How do you get a small helical protein to hold on to the face of a β-sheet? The site in front of us, on small ribosomal subunit protein uS11, mixes aromatic and aliphatic side chains with hydroxyls, amides and lysines. A binder has to cover the greasy parts without stranding the polar groups among them. Every structure and binding outcome here is a computer's prediction, and none is a measurement.

Here is the target: MAVAKKRKVKKNIPEGIVYIYSTFNNTIVTISDKQGNVVSWCSAGVLGFKGSRKSTPFAAQNALADAAKKAADCGMRKVEVKVKGPGPGREAALRALVSTGFEVSRIYDVTPVPHNGCKPPKRRRV

And here is our 73-residue starting minibinder: GPSEKAYAEEFLNMYKEFKEELDDEAYEAGEKLAKDKALGAKFMKKLIQKIAKGKFEFDAEGFSEELKKFMAQ

Folding the sequences together gives this model.
Amino acid sequence: MAVAKKRKVKKNIPEGIVYIYSTFNNTIVTISDKQGNVVSWCSAGVLGFKGSRKSTPFAAQNALADAAKKAADCGMRKVEVKVKGPGPGREAALRALVSTGFEVSRIYDVTPVPHNGCKPPKRRRV
Amino acid sequence: GPSEKAYAEEFLNMYKEFKEELDDEAYEAGEKLAKDKALGAKFMKKLIQKIAKGKFEFDAEGFSEELKKFMAQ
Repeated sequence: MAVAKKRKVKKNIPEGIVYIYSTFNNTIVTISDKQGNVVSWCSAGVLGFKGSRKSTPFAAQNALADAAKKAADCGMRKVEVKVKGPGPGREAALRALVSTGFEVSRIYDVTPVPHNGCKPPKRRRV
Repeated sequence: GPSEKAYAEEFLNMYKEFKEELDDEAYEAGEKLAKDKALGAKFMKKLIQKIAKGKFEFDAEGFSEELKKFMAQ
């Protein structure tokens, strides 16, 4: 206490990037500043959803809301959104984002374009 | 912030997603991380940081590459 650690956290991160990564098994929401520093993240698994419940729209909505609240507590107001993956939580997370009050400047779908990349499973997998 | 357990569980979720498409080297790495929760959590924490920097390709090749890099250190 002798030296007041008043290195005041002027945490004011007014702009950031919301990454919504949705698969058939999970939704991961990561929020960063413009330099790529993680401000917050959440996923269905971290919230305690188990098994098939991790792949529900409800789980995705909760993951987005949790991460967004933490970012808003840092002063975030305006975001770009990058969405990747075809999972069932994709639309639910995007819809939940609208409810957060963030000003969404752009939404990018960065899902890789499928090409001949459908590789057969190898029987040696264990 | 999320706990070591939360990071470890998230690793298992992602590993389960990509497991069938990994080559032998990445698969062996993934199995080691699945058996060692502390190591899986450490990997997952680094992966989240890369996601936030836009430096991770969220597919089997990207996941495989990160597994191999992690085990080489």

The binder's first helix lies across target Trp41 and Ile28, its third helix meets target Tyr19 and Val38, and the following loop reaches target Tyr21 and Lys84. Each round makes substitutions in the best binder so far, the incumbent, and is judged against it.

We begin with p.Glu10Asn, in the first helix. The glutamate hydrogen-bonds to target Asn26 and Ser43 and rests against Ile28 and Trp41. The substitution is predicted to destabilize the complex severely, and the variant cannot be placed on the target with confidence. Asparagine, short and polar, may be unable to combine hydrogen bonding with cover for those hydrophobic neighbours.

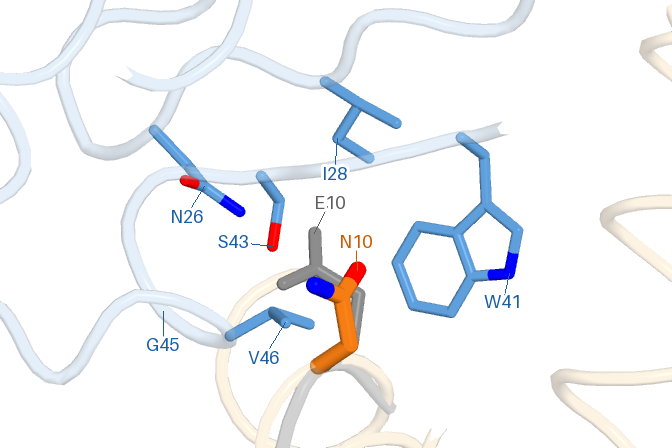
The p.Glu10Asn variant laid onto the incumbent's pose, with the old side chain gray, the new one orange, and target residues including Asn26, Ile28, Trp41 and Ser43 blue. Here and below, any dashes link polar atoms that lie close in one sampled model; the text goes by what most predictions agree on, which may be fewer bonds.

Round two moves next door with p.Glu9Ala, where the glutamate makes no lasting contact with the target. Predicted affinity is essentially unchanged. Alanine makes none either, so this side chain seems to matter little to the interface.

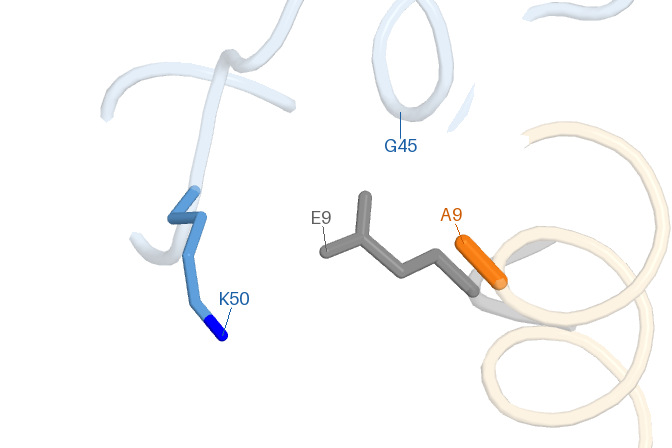
The p.Glu9Ala substitution, with target Gly45 and Lys50.

Round three, p.Phe58Trp, enlarges a loop residue that leans on target Tyr21 and Lys84. The variant scores about level with the incumbent. Tryptophan touches target Tyr21, Thr23 and Ile28 and adds a backbone hydrogen bond with Tyr21. Elsewhere, binder Ile48 gains target Ile28, while binder Glu17 and Ile51 lose their packing against target Thr23 and Tyr19, respectively. The gains and losses plausibly cancel.

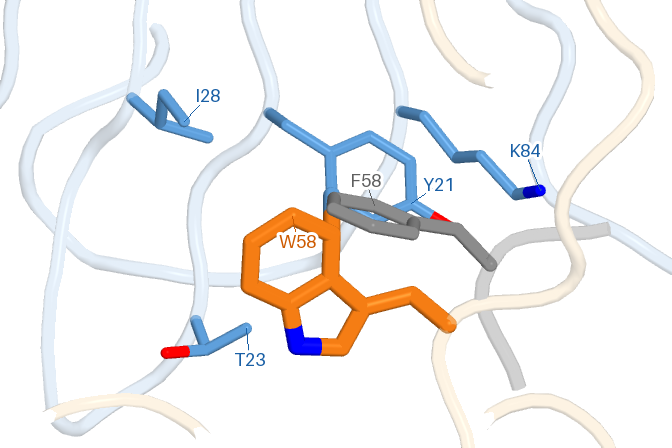
The p.Phe58Trp substitution beside target Tyr21, Thr23, Ile28 and Lys84.

Round four pairs p.Glu10Val with p.Phe58Lys, replacing both the glutamate that engages target Asn26, Ser43, Ile28 and Trp41 and the ring beside target Tyr21 and Lys84. The result is a poorer predicted binder, with no reliable bound arrangement. Valine's side chain cannot hydrogen-bond, and the new lysine might repel target Lys84, but we cannot separate the two effects.

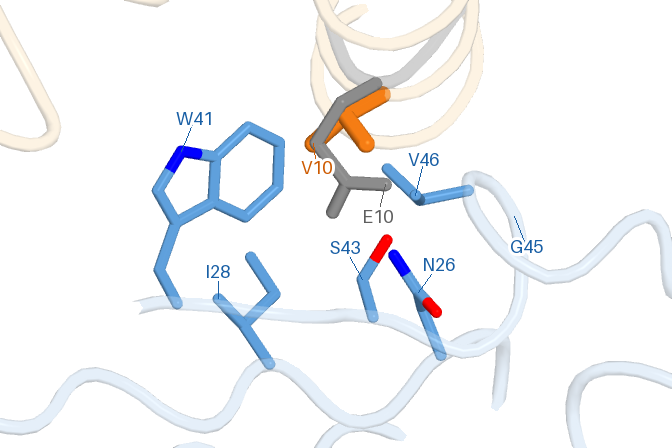
The variant carrying p.Glu10Val laid onto the incumbent's pose, near target Asn26, Ile28, Trp41 and Ser43.

Round five is p.Glu17Val. This first-helix glutamate lies against target Thr23 and hydrogen-bonds to Asn25. Predicted affinity is lower, and the binder's placement becomes uncertain. The polar target loop probably favors a side chain with reach and hydrogen-bond acceptors, and valine offers neither.

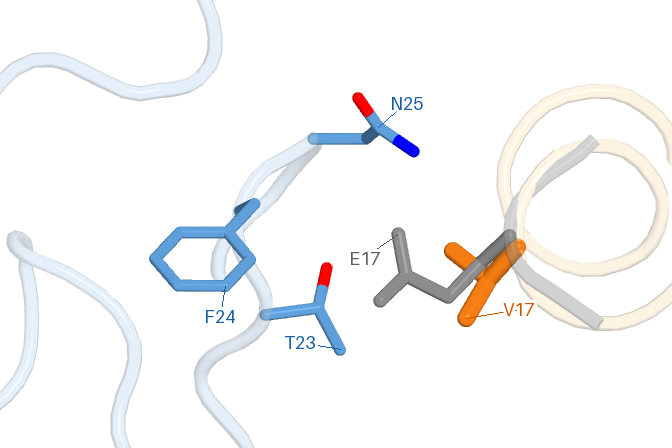
The p.Glu17Val substitution, with target Thr23, Phe24 and Asn25.

In round six, p.Leu22Phe alters a loop leucine that has no regular partner on the target. The modelled interface is about as good as before. Phenylalanine finds no partner either, so its extra surface apparently goes unused.

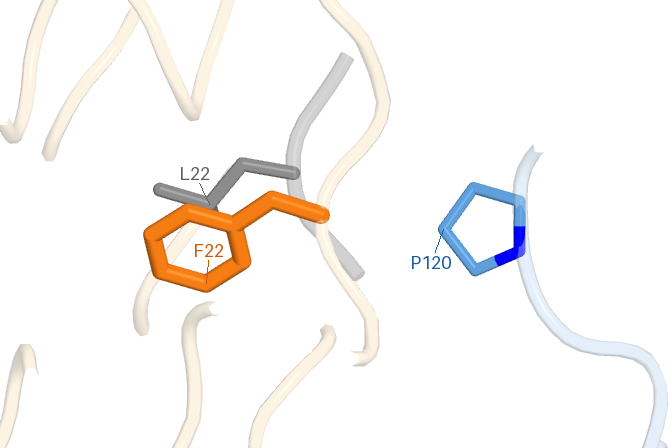
The p.Leu22Phe substitution, with target Pro120.

Round seven brings p.Met14Ile, at a first-helix methionine that sits against target Ile28. Predicted affinity holds steady. Isoleucine keeps that contact, which suggests that either hydrophobic shape serves here.

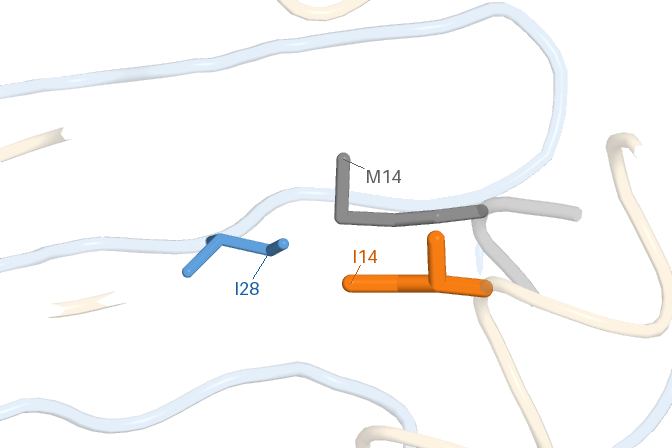
The p.Met14Ile substitution next to target Ile28.

Round eight, p.Phe58Asp, puts an acid in place of the ring that touches target Tyr21 and Lys84. The variant is a comparable predicted binder. Aspartate touches the same residues, and attraction to the lysine may offset the lost hydrophobic surface. An aromatic ring appears dispensable here. Our incumbent is still the starting design.

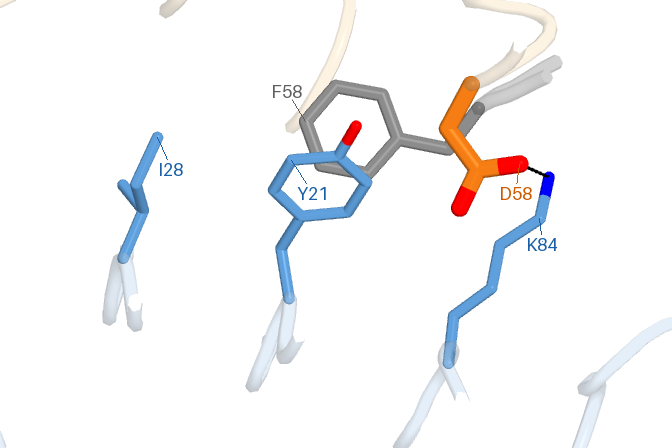
The p.Phe58Asp substitution among target Tyr21, Ile28 and Lys84.

Round nine is p.Ile51Met, in the third helix, where isoleucine contacts target Tyr19. The modelled interface improves, and this variant becomes the incumbent. Methionine lies against target Tyr21 and Ile28 instead. Binder Ile48 gains target Thr30 and binder Phe58 gains target Thr23, although binder Ala52 loses its backbone hydrogen bond to target Tyr19. A longer, unbranched chain probably settles more easily onto this patch of sheet.

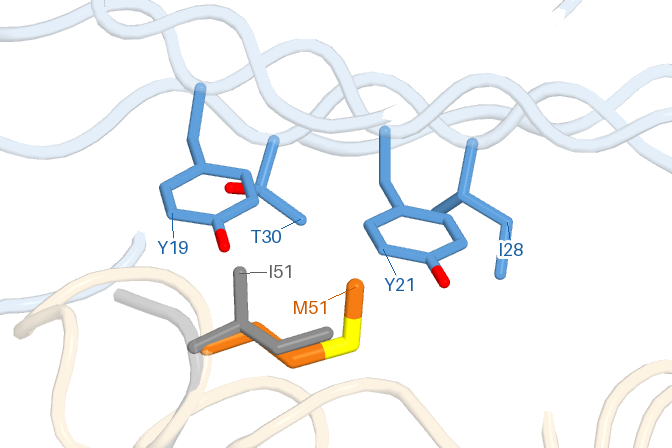
The p.Ile51Met substitution, with target Tyr19, Tyr21, Ile28 and Thr30.

Round ten, p.Tyr7Leu, replaces a first-helix tyrosine that both presses against target Trp41 and hydrogen-bonds to it. Predicted affinity hardly moves, and the tyrosine stays. Leucine retains the packing without the hydrogen bond, so covering the tryptophan may be the main job.

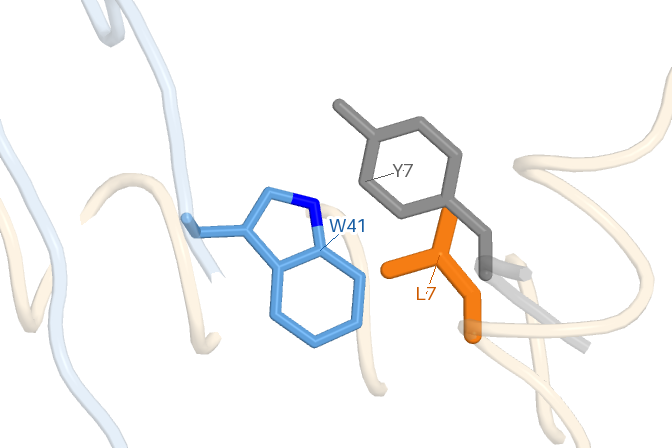
The p.Tyr7Leu substitution beside target Trp41.

Round eleven combines p.Glu10Thr and p.Lys53Arg. The glutamate still bonds to target Asn26 and Ser43 and touches Ile28 and Trp41, while the third-helix lysine rests on target Gly36. Together they are predicted to stabilize the complex greatly, and both are carried forward. Threonine gives up target Asn26 but keeps the packing and the Ser43 bond. Arginine stays on target Gly36 and adds a hydrogen bond to the backbone of Gln35. Threonine offers both a methyl and a hydroxyl, a pairing that asparagine and valine lack. That is an attractive explanation, but neither substitution is tested alone, so the credit belongs to the pair.

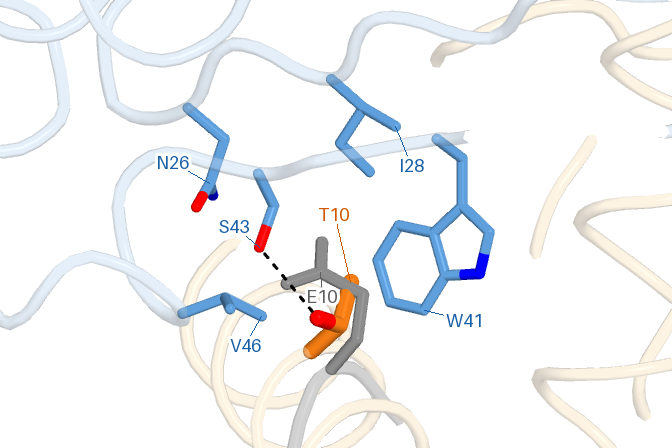
The p.Glu10Thr substitution among target Asn26, Ile28, Trp41, Ser43 and Val46.

Round twelve is p.Phe58Pro. In the present incumbent, the phenylalanine lies against target Tyr21, Ser22, Thr23 and Ile28. The variant is a better predicted binder and takes over. Proline touches target Tyr21 and Lys84, and binder Phe56 now meets that tyrosine too. Binder Asn13 and Glu17 gain hydrogen bonds involving the backbone, with target Asn26 and Asn25 respectively. Meanwhile, binder Glu17 loses its packing against target Thr23, and binder Arg53 its bond to target Gln35. Since tryptophan and aspartate make little difference in the starting design, proline may act by restricting the loop's shape.

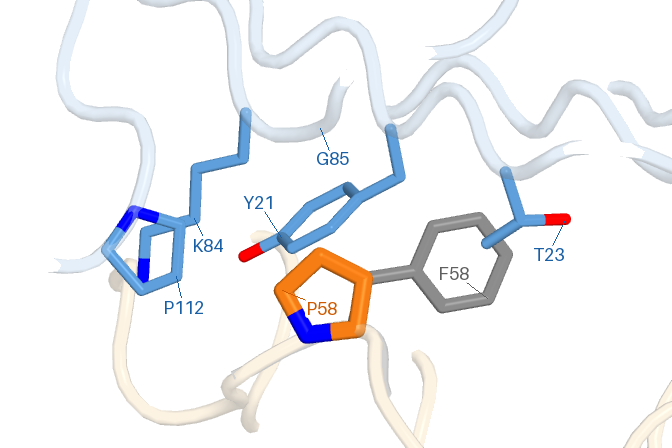
The p.Phe58Pro substitution, with the old binder laid onto the new pose, near target Tyr21, Thr23 and Lys84.

Round thirteen, p.Pro2Ser, takes us to the binder's amino terminus. This proline touches target Trp41 in the starting design but has no persistent contact in the incumbent. The variant scores about the same and is not kept. Serine also stays clear of the target, consistent with a peripheral position.

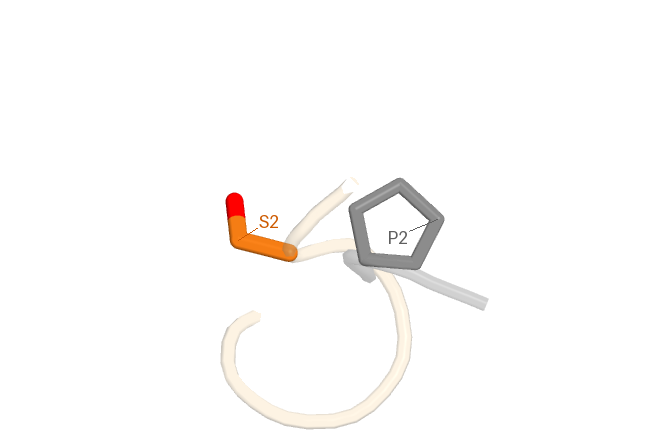
The p.Pro2Ser substitution, with no target residue near enough to draw.

In round fourteen, p.Phe56Trp changes a loop residue that lies against target Tyr21 and makes a backbone hydrogen bond to Lys84. The modelled interface deteriorates sharply. Tryptophan keeps both interactions, so its own contacts do not explain the result. In the third helix, binder Ile48 loses target Thr30, binder Arg53 loses target Gly36, and the backbone bond of binder Ala52 switches from target Ser32 to Tyr19. Perhaps the larger ring nudges that helix out of place.

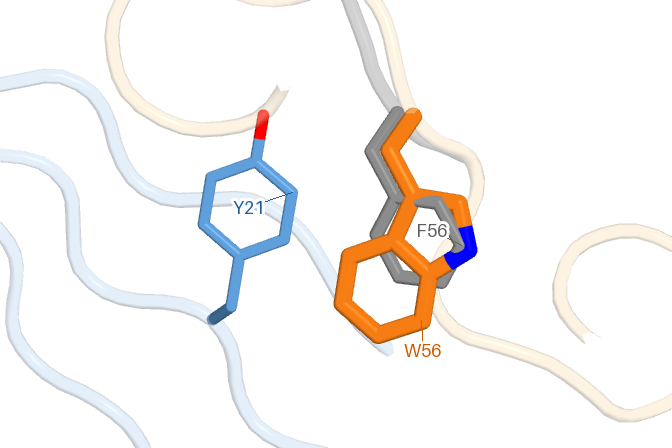
The p.Phe56Trp substitution next to target Tyr21.

Round fifteen is p.Met51Trp. The methionine covers target Tyr21 and Ile28 and by now has a backbone hydrogen bond to that tyrosine. Predicted affinity is far lower. Tryptophan spreads over target Tyr19, Ile20, Tyr21, Ile28 and Thr30, but the backbone bond is gone. Binder Met14 shifts from target Ile28 to Tyr21, and binder Asn13 and Glu17 lose bonds to target Asn26 and Phe24, although binder Ala52 and Pro58 gain backbone bonds. The bulky ring likely disturbs the seating of the first helix. Touching more of the target need not mean fitting it better.

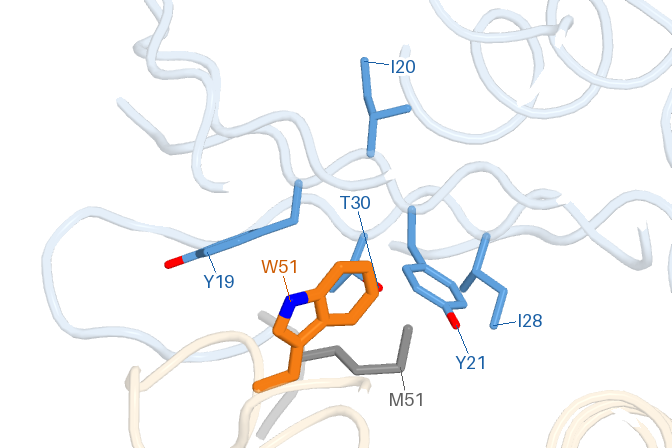
The p.Met51Trp substitution, with target Tyr19, Ile20, Tyr21, Ile28 and Thr30.

Round sixteen, p.Arg53His, replaces the arginine resting on target Gly36. The variant scores far below the incumbent. Histidine keeps that contact and even hydrogen-bonds to the glycine's backbone, but binder Ala52 loses its bond to target Ser32. A long, flexible cation such as lysine or arginine may suit this helix end better, though the contacts hardly account for so large a drop.

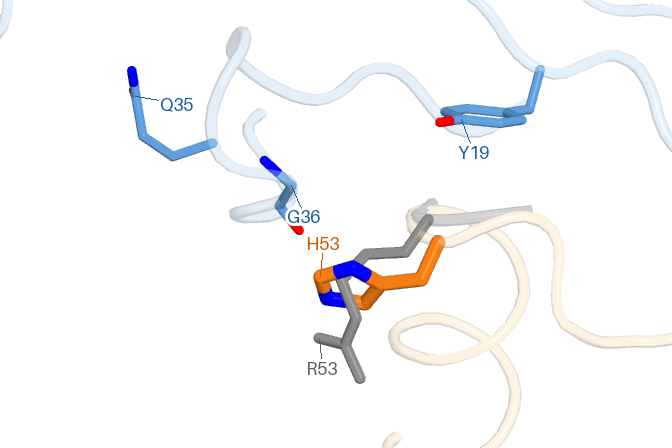
The p.Arg53His substitution near target Tyr19, Gln35 and Gly36.

Round seventeen is p.Ile48His, at a third-helix isoleucine nestled among target Thr30, Val38 and Trp41. The variant is a much poorer predicted binder, and no dependable docked structure emerges. A flat, polar imidazole is probably a poor match for this largely hydrophobic patch.

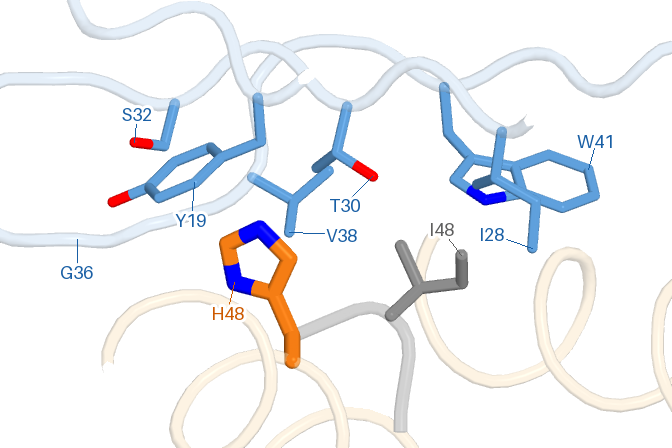
The p.Ile48His substitution, with target residues including Thr30, Val38 and Trp41.

The best design overall is therefore the one from round twelve, carrying p.Glu10Thr, p.Ile51Met, p.Lys53Arg and p.Phe58Pro. It scores far above the starting design, and its interface is predicted with confidence.

Here is its sequence: GPSEKAYAETFLNMYKEFKEELDDEAYEAGEKLAKDKALGAKFMKKLIQKMARGKFEPDAEGFSEELKKFMAQ

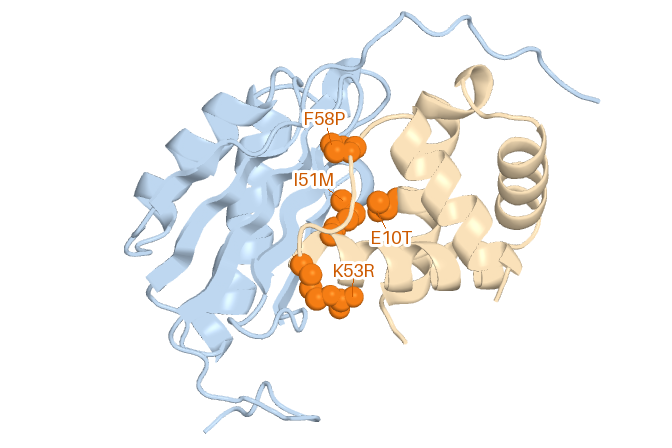
The whole final complex, with the target pale blue, the binder pale orange, and side chains that differ from the start as orange spheres.

So what does this target want? The predictions favor moderately sized hydrophobic side chains against the sheet: binder Ile48 on target Thr30, Val38 and Trp41, and binder Met51 on target Tyr21 and Ile28. The first helix completes that cover more tolerantly, with tyrosine or leucine at position 7 and methionine or isoleucine at 14.

Around this centre, they favor well-placed polar groups. Binder position 10 does best with a side chain that both packs and hydrogen-bonds to target Ser43, notably threonine when accompanied by arginine at 53. Binder Glu17 engages the target loop from Thr23 to Asn26. In the binder's own loop, Phe56 and Pro58 meet target Tyr21 and Lys84, while binder Glu57 forms a salt bridge with that lysine, a contact no round tests.

The predictions argue against tryptophan at binder positions 51 and 56, histidine at 48 and 53, asparagine at 10 and valine at 17. They favor side chains that cover the sheet while leaving the surrounding hydrogen bonds within reach.